# Recognition of a bacterial phosphoglycolate phosphatase by a minibinder

The target was a bacterial phosphoglycolate phosphatase, and the binder a minibinder of 63 residues. All structures and binding outcomes described here were computed, not measured.

Target sequence: MIKGIFWDNDGVLVDTEHLYFAASRHALNLVGIELSLAQFTHLTLDLGRSPLCLASEKGISEDALKTLRQHKNQRYAELLQKGVAIMDGAAETLATLHGKVTMAIVTSSRRDHFDLIHRNNGLLSFFDFILTREDYLHSKPNPEPYLKALKLSGLLAEECLVIEDTRRGLEAAHQAGLRCVVMPNRLTPDNTFEDAFGVICELQEITQLVLAENGSATTPLPIS

Starting binder sequence: VTDEELVEVLFEAIRYEERQAGRPFSDEETAQILARMIPDFPGDQARRLARATMERLREHARQ

Backbone model:
């Protein structure tokens, strides 16, 4: 029985990667690096590294790197303030599942950016708790973010489902002992997810997966 | 982030490129490189950053 769902944010609930790319490209231009979409995709979605690692490889000072990182983060915030699209089917799926399962967001985003992303979209009311980048030390594919979500939920690992869009996210969930459904990120079309619990094209399929597992079993009453 | 902090980033980036090339750049070369580094800034800020960075480089060269 699925009693909890842990949602990735970027590329699952909200469409933010092109804005993060634009902010990263803008910042790297300041140090003479032209960031291609292919480099961005490989570094961030495949490897889970900051695009600013390209600047770290130059001999600029740590103070300059800190300034560059702050500038990138400011630029990203400015882009987010102009509006962020909700992924197709996200609001409908969350509304259908709300009150039926425990739901949380587990995101790599900073809290300040996360707040801007969700400021006006009404999605946060569907969630029981949220973990942002500040809530853990080790990023995906390390299992820590999902282990922390599992602990906060009070659920068993087999009662939880993770929704992700990348191999890094899938690996984090699997290392945490959690089943993971992947909606593949369009920016990484060559990635495969044959080891995932499921691969979906539309978020509405999550509702069907939950109903299939929960509708085929008797729901036990809570005991003490 | 202030304009002054951005000028120091740009200054260090130009100094790095000069070291890789093994020579100092002319004012014209520096201006062309800076134009590629700051295309997405508002026009007045872009001009201020470029001017301040070139002044910072000239000051460094006199020391």
């Amino acid at each position: 029985m699925i009693k909890g769902i842990f949602w990735d944010n970027d590329g699952v609930l909200v469409d933010t990667e092109h804005l993060y790319f634009a902010a990263s490209r803008h910042a790297l231009n300041l140090v003479g690096i032209e960031l291609s979409l292919a480099q961005f995709t490989h570094l961030t979605l495949d490897l889970g590294r900051s695009p600013l690692c390209l600047a770290s490889e130059k001999g600029i000072s740590e103070d300059a790197l800190k300034t560059l990182r702050q500038h990138k983060n400011q630029r990203y915030a400015e882009l987010l303030q102009k509006g962020v699209a909700i992924m197709d089917g996200a609001a409908e799926t969350l509304a259908t599942l709300h009150g039926k399962v425990t739901m949380a967001i587990v995101t790599s985003s900073r809290r300040d950016h996360f707040d801007l992303i969700h400021r006006n979209n009404g999605l946060l009311s569907f969630f029981d708790f949220i973990l942002t980048r500040e809530d853990y030390l080790h990023s995906k594919p390390n299992p820590e973010p999902y282990l922390k979500a599992l602990k906060l939920s009070g659920l068993l690992a087999e009662e939880c489902l993770v929704i992700e869009d990348t191999r890094r996210g899938l690996e984090a969930a699997h290392q945490a002992g959690l089943r993971c459904v992947v909606m593949p990120n369009r920016l990484t079309p060559d990635n495969t997810f044959e080891d995932a619990f499921g691969v979906i094209c539309e978020l509405q399929e999550i509702t069907q997966l939950v109903l299939a597992e929960n509708g085929s079993a008797t729901t036990p009453l809570p005991i003490s | 982030v202030t304009d002054e902090e951005l000028v120091e980033v740009l200054f260090e980036a130009i100094r790095y490129e000069e070291r890789q090339a093994g020579r100092p750049f002319s004012d014209e070369e520096t201006a062309q490189i800076l134009a590629r580094m700051i295309p997405d800034f508002p026009g007045d800020q872009a001009r201020r950053l470029a001017r301040a960075t070139m002044e910072r480089l000239r000051e460094h060269a006199r020391q």

The site comprised two mostly helical stretches of the target, around His26 to Gly32 and Lys58 to Arg75, where the nonpolar Leu30, Val31 and Ala64 lay among polar neighbours. On helix 1 of the starting binder, Leu6, Val9, Leu10 and Ala13 made hydrophobic contacts, while Glu12 hydrogen-bonded to target Ser61. Binder Tyr16 and Glu17 engaged target Lys58. Met37 in helix 2 and the loop residues Val1 and Phe41 completed the binding face.

Each variant was compared with the parent sequence, meaning the best design up to that point.

## 1. Glu12Gly/Met37Glu/Pro39Glu/Asp40Ser

With these mutations, the binder was predicted to be a far looser partner, and no reliable pose emerged. Glycine removed the side chain bonded to target Ser61, and Glu37 put a charge where methionine had rested against target Asn29, Leu30 and Gly32. Either could have been costly, whereas binder loop residues 39 and 40 had only grazed the target.

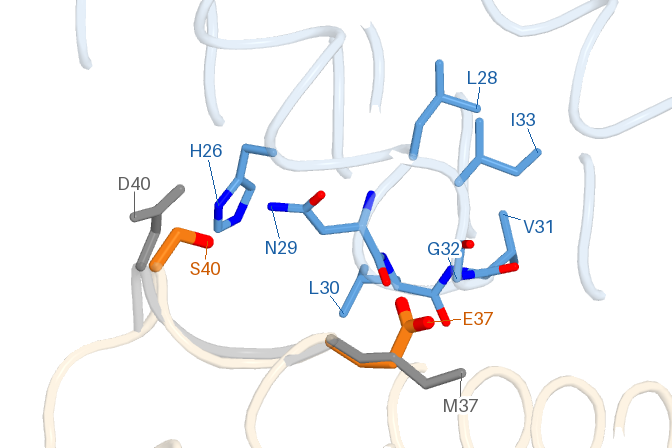
Met37Glu/Asp40Ser laid onto the parent's pose near target His26 and Leu28 to Ile33, with old side chains gray, new ones orange and target residues blue. These views use one predicted model apiece and draw its polar contacts as dashes; a bond that most other predictions lack is treated as absent in the text.

## 2. Ala13Gly/Thr30Val/Met37Arg/Phe41Met

Predicted binding under this combination was improved, and it became the parent sequence. Binder Arg37 retained methionine's contacts with target Asn29, Leu30 and Gly32, plausibly through its long aliphatic stem. Binder Gly13 only brushed target Val31 and Ile60, binder Met41 kept target Leu30 but lost His26 and His71, and binder position 30 remained outside the interface. These contacts did not explain the gain.

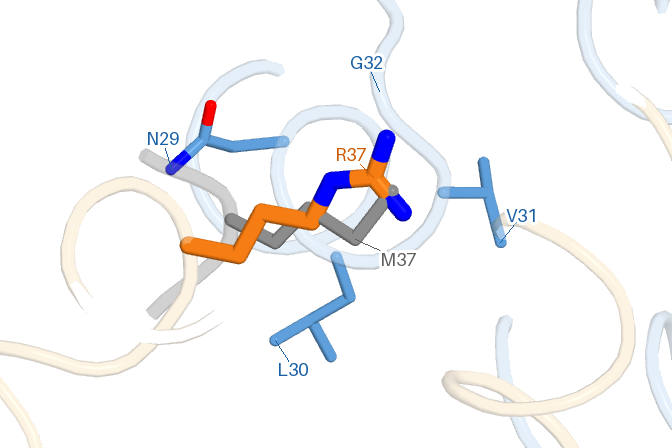
Met37Arg beside target Asn29, Leu30, Val31 and Gly32.

## 3. Val9Ala/Glu17Leu/Arg36Ala/Ile38Ala

The model estimated that these mutations greatly diminished binding, and it could not place the binder with confidence. Alanine offered less surface than binder Val9 had presented to target Ala64 and Thr67. Binder Glu17 and Ile38 had been marginal contacts, and binder Arg36 had formed a backbone hydrogen bond to target Asn29. Lost packing at position 9 was one possible cause.

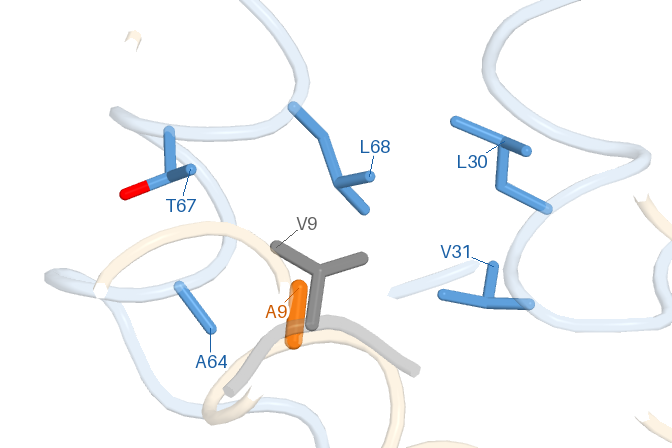
Val9Ala facing target Leu30, Val31, Ala64, Thr67 and Leu68.

## 4. Val9Phe/Glu17Gln/Arg36Ser/Arg37Gln

The target was expected to find this variant a much looser partner, and the bound arrangement was uncertain. A phenyl ring at binder position 9 may have crowded target Ala64 and Thr67. However, helix 2 also lost both arginines next to target Asn29, so the effects could not be separated.

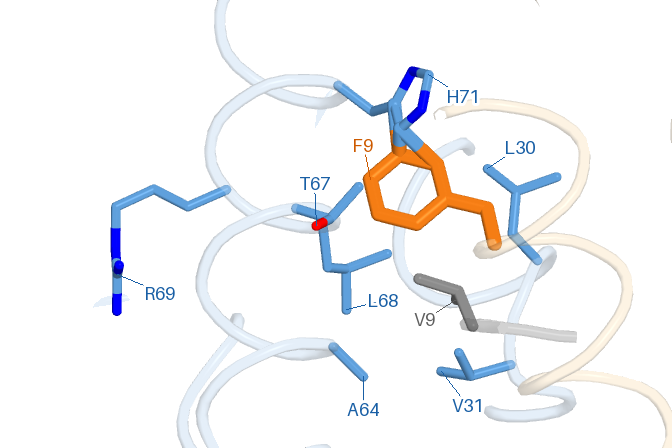
Val9Phe among target Leu30, Val31, Ala64, Thr67, Leu68 and His71.

## 5. Val9Met/Tyr16Asp

Modelled binding under this pair was severely impaired. Binder Met9 reached beyond valine's partners to target Leu30, Val31 and Leu68, but Asp16 gave up tyrosine's packing against target Lys58, and binder Glu12 lost its hydrogen bond to the backbone of target Ser61. Wider contact at one position apparently did not offset the losses further along helix 1.

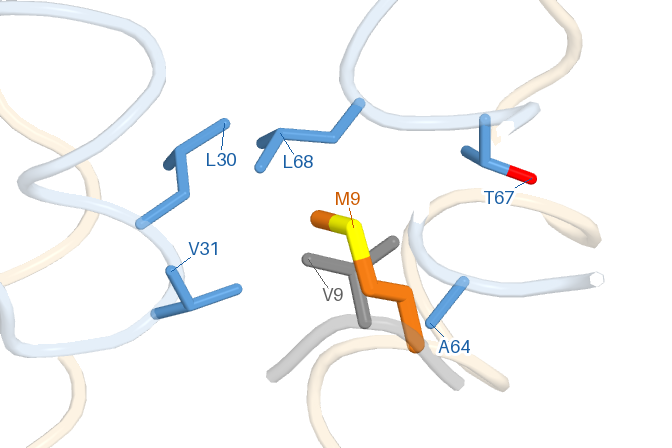
Val9Met with target Leu30, Val31, Ala64, Thr67 and Leu68.

## 6. Val9Ile

By the model's estimate, this single mutation sharply diminished binding. Valine had lain against target Ala64 and Thr67, whereas isoleucine met Thr67 and Leu68. Both side chains are hydrophobic and β-branched, and they differ by one methylene group, which suggested that this part of helix 1 required a close match in size and shape.

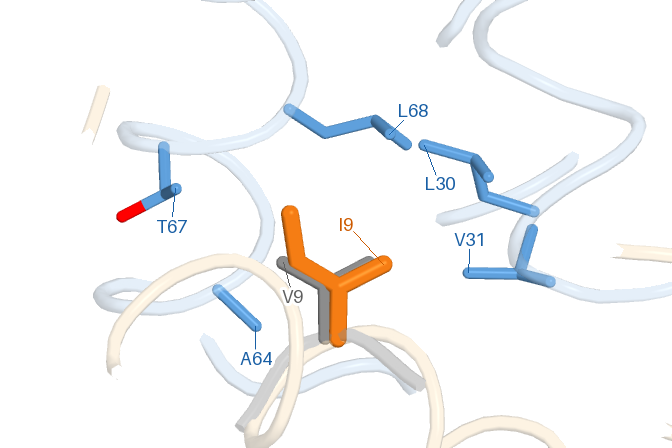
Val9Ile near target Ala64, Thr67 and Leu68.

## 7. Val9Ile/Glu12Thr/Tyr16Trp/Asp40Thr

Engineering in these mutations gave a far looser predicted partner, with no dependable pose. Val9Ile had already been damaging alone, and its companions did not rescue it. Threonine may also have been too short to reproduce the hydrogen bonds from binder Glu12 to target Ser61.

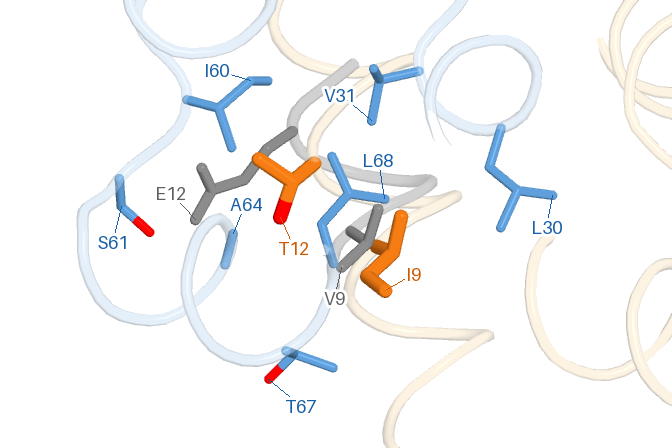
Val9Ile/Glu12Thr beside target Ile60, Ser61, Ala64, Thr67 and Leu68.

## 8. Glu5Tyr/Leu6Gln

Computed binding was greatly impaired by this pair, leaving the complex poorly defined. Early in helix 1, Glu5 had rested on target Thr67, and binder Leu6 on target His71. A polar amide may have been a poor replacement for leucine against the histidine ring, although the bulk of tyrosine could also have contributed.

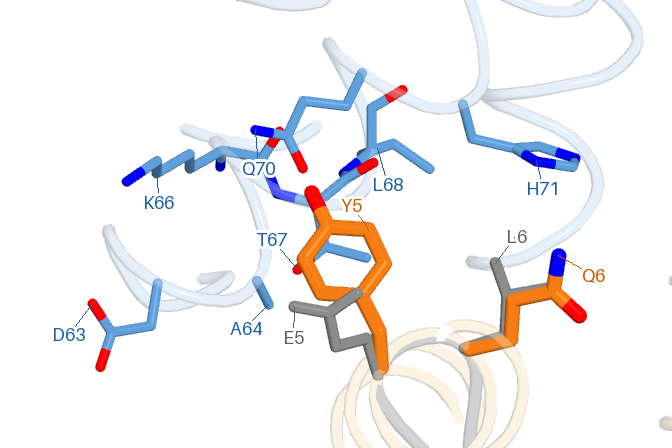
Glu5Tyr/Leu6Gln laid onto the parent's pose near target Ala64, Thr67, Gln70 and His71.

## 9. Glu5His/Arg37His

The model estimated that the two histidines strongly diminished binding. Binder His5 still met target Thr67. Binder His37 kept target Leu30 and Gly32 and hydrogen-bonded to the Leu30 backbone, but lost arginine's packing against Asn29. Elsewhere, binder Val9 gained target Leu68, while binder Met41 left target Leu30. A short, rigid ring perhaps fitted position 37 less well than a long, flexible chain.

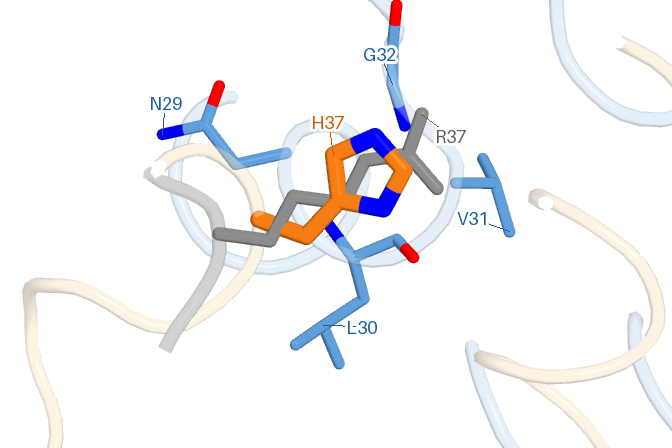
Arg37His against target Asn29, Leu30, Val31 and Gly32.

## 10. Leu6Pro/Leu10Phe/Glu17Asp/Arg37Asp

This variant was predicted to be a much looser partner and had no trustworthy pose. Proline, which lacks a backbone NH, may have distorted helix 1 where Leu6 had met target His71. Target Leu30 also had two of its binder partners replaced, Leu10 by a larger ring and Arg37 by a short acid.

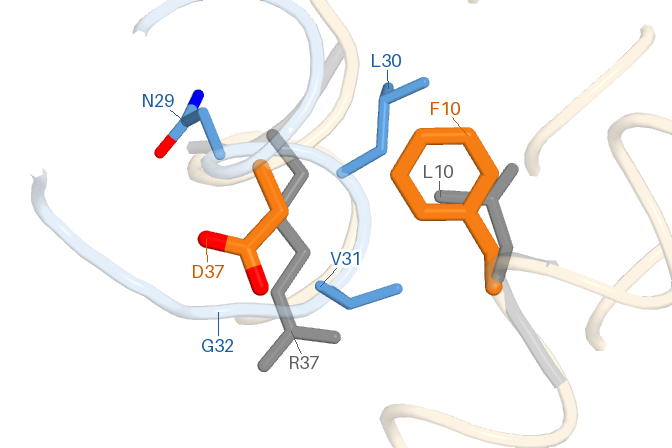
Leu10Phe/Arg37Asp laid onto the parent's pose beside target Asn29 to Gly32.

## 11. Glu12Leu/Gly13Val

Binding under these mutations was predicted to be heavily impaired. Binder Val13 packed against target Val31, Lys58 and Ile60, and binder Tyr16 and Arg37 gained contacts too. Leucine's side chain, however, could not replace the hydrogen bonds from binder Glu12 to target Ser61. That polar anchor may have outweighed the added packing, or valine may have been too large at position 13.

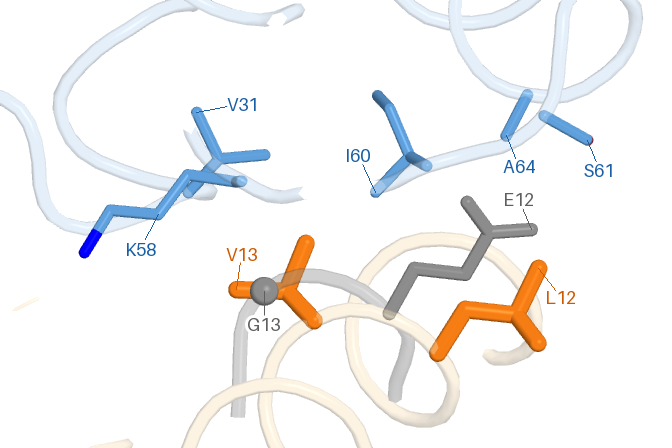
Glu12Leu/Gly13Val with target Val31, Lys58, Ile60, Ser61 and Ala64.

## 12. Tyr16Leu

The model estimated that this mutation boosted binding, and it entered the parent sequence. Tyrosine had leaned on target Lys58 alone, whereas leucine also engaged Gly59 and Ile60. Further back along helix 1, Val9 gained target Leu68. The compact aliphatic side chain probably allowed the helix to settle more snugly against the target loop.

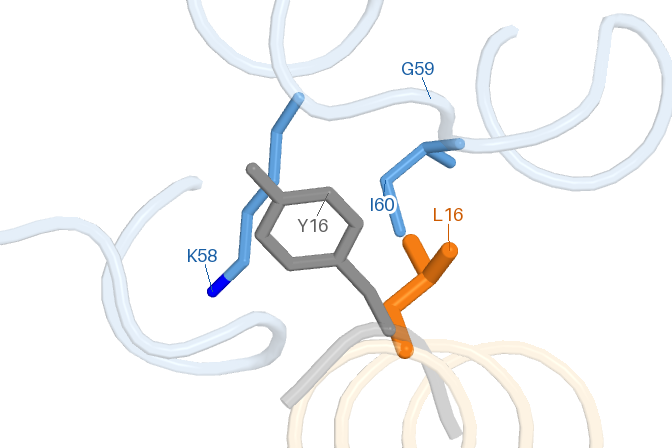
Tyr16Leu beside target Lys58, Gly59 and Ile60.

## 13. Val1Ser/Leu6Asn/Gly13Trp/Arg36Asn

With these mutations, the target was expected to find the binder a far looser partner, and no convincing complex was obtained. Small polar residues replaced binder Val1 and Leu6, both of which had covered target His71. Tryptophan may also have lacked room where binder Gly13 had approached target Val31 and Ile60.

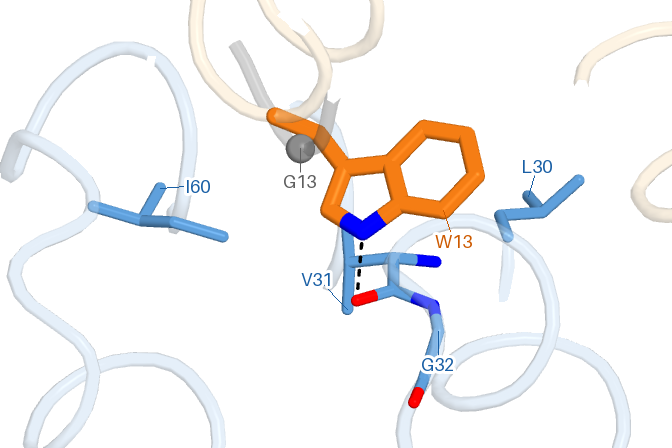
Gly13Trp near target Leu30, Val31, Gly32 and Ile60.

## 14. Glu8Ala/Pro39Ala

Predicted binding was improved under this pair, and both mutations were carried forward. Neither position held a steady contact before or after. Instead, binder Asp40 gained a hydrogen bond to target His26 and a salt bridge to target Arg75. Removing the adjacent proline may have freed the loop, and Ala8 may have stabilised helix 1, but neither was tested alone.

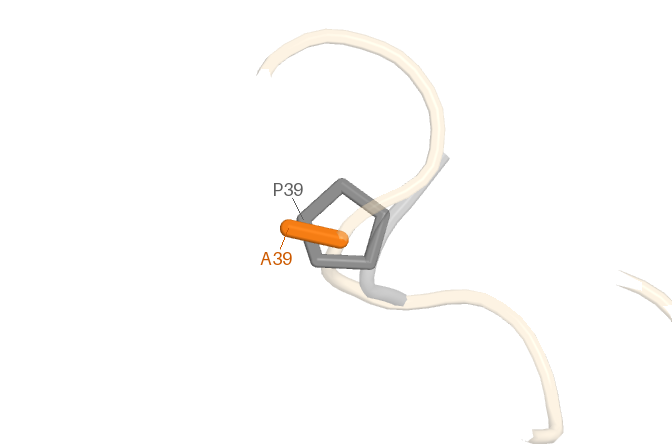
Pro39Ala, with no target residue near enough to be drawn.

## 15. Val1Asn/Glu5Tyr/Val9Ile/Leu16Asn

The model indicated that this combination greatly diminished binding. Binder Asn1 lost valine's contacts with target Gln70, His71 and Gln74. Binder Tyr5 met target Thr67, and binder Asn16 hydrogen-bonded to the backbone of target Lys58, but Ile9 again lost target Ala64. The salt bridge to target Arg75 also disappeared, so several losses probably contributed.

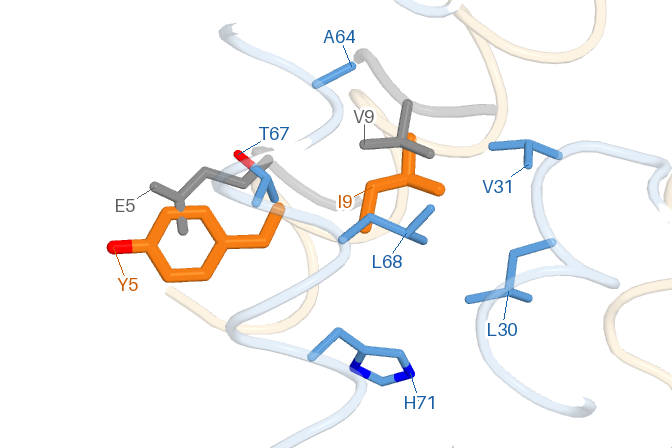
Glu5Tyr/Val9Ile among target Leu30, Ala64, Thr67, Leu68 and His71.

## 16. Leu16Thr

This mutation left the binder an essentially unchanged partner in the prediction, and the parent sequence kept leucine. Threonine only skimmed target Lys58 and Ile60, where leucine had packed against Gly59 and Ile60. That packing therefore seemed dispensable, and the earlier gain at position 16 may have owed more to removing the bulky tyrosine.

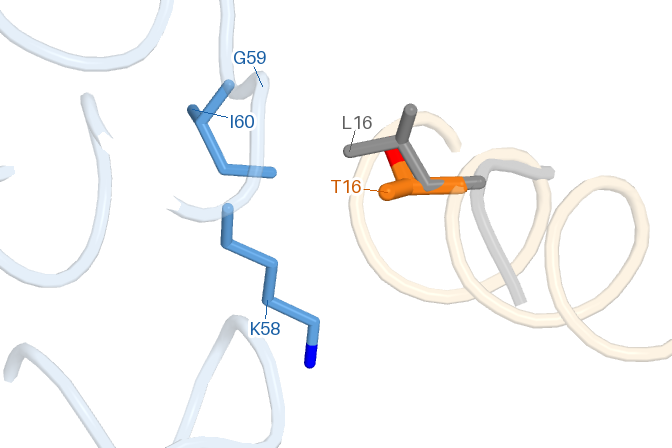
Leu16Thr next to target Lys58, Gly59 and Ile60.

## 17. Leu10Arg/Glu12Gln

Modelled binding under this pair was severely impaired. Binder Gln12 preserved the hydrogen bonds to target Ser61, and binder Arg10 still lay against target Leu30, adding a bond to its backbone. Binder Ile38 and Ala39 gained contacts, while Val9, Arg36 and Arg37 lost those with target Leu68, Asn29 and Leu30, respectively. A charge beside the nonpolar target Leu30 was a plausible cause, although losing glutamate's charge could also have mattered.

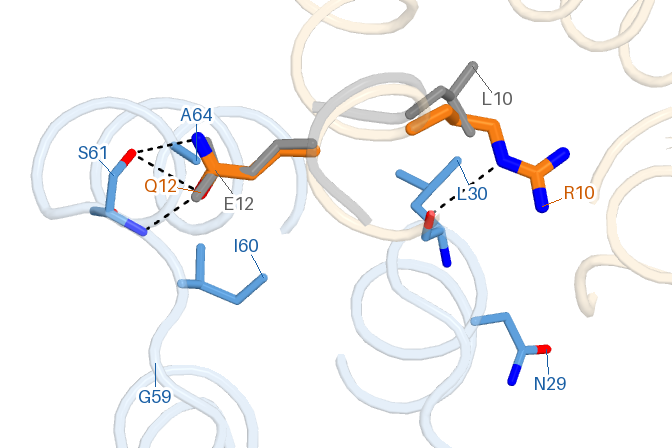
Leu10Arg/Glu12Gln with target Asn29, Leu30, Ile60, Ser61 and Ala64.

## 18. Leu10Val/Asp40Leu

The model estimated that these mutations diminished binding. Binder Val10 retained target Leu30, and binder Met41 gained target His71. Leu40 in the binder loop merely brushed target His26 and Asn29, forfeiting aspartate's hydrogen bond to His26 and salt bridge to Arg75. That loss was the likelier explanation, although the smaller side chain at position 10 may have added to it.

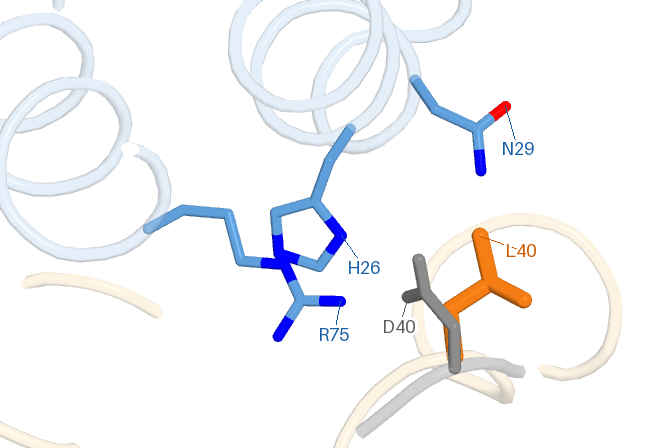
Asp40Leu near target His26, Asn29 and Arg75.

## The resulting binder

The best design was variant 14, predicted to bind far better than the start through a confidently modelled interface. It carried Glu8Ala/Ala13Gly/Tyr16Leu/Thr30Val/Met37Arg/Pro39Ala/Phe41Met.

Final binder sequence: VTDEELVAVLFEGIRLEERQAGRPFSDEEVAQILARRIADMPGDQARRLARATMERLREHARQ

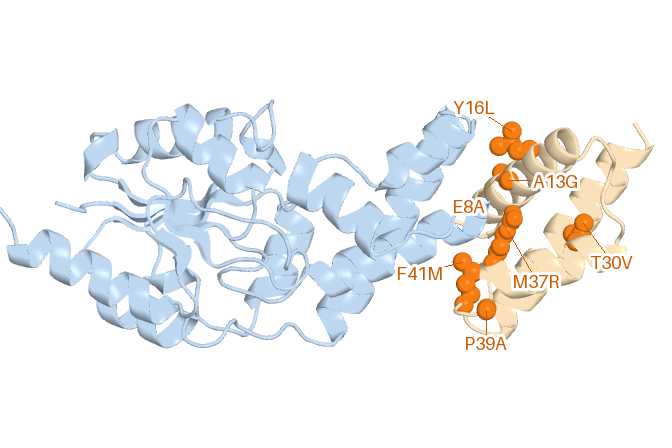
The whole final complex, with the target pale blue, the binder pale orange and side chains that differ from the start as orange spheres.

## What the target asked of a binder

The predictions favored modestly sized aliphatic side chains along the binder's face: Val1 and Leu6 against target His71, Leu10 against target Leu30, and Val9 against target Ala64, Thr67 and Leu68. The evidence was clearest at position 9, where even isoleucine was costly. Position 13 stayed small, and position 16 did better with leucine or threonine than with tyrosine.

Around this core, the favored design paired binder Glu12 with target Ser61, binder Glu17 with target Lys58, and binder Asp40 with target His26 and Arg75. The long, flexible binder residues Arg37 and Met41 covered target Leu30, supported by backbone hydrogen bonds from binder positions 36 and 37 to target Asn29.

The predictions disfavored resizing binder Val9, making the hydrophobic contacts at positions 1, 6 and 10 polar, placing bulk at 13, shortening Arg37, and removing the acids at 12 and 40. Except for Val9, these cautions rested on combined mutations. Added contacts alone were a poor guide, since several variants gained them while predicted binding fell.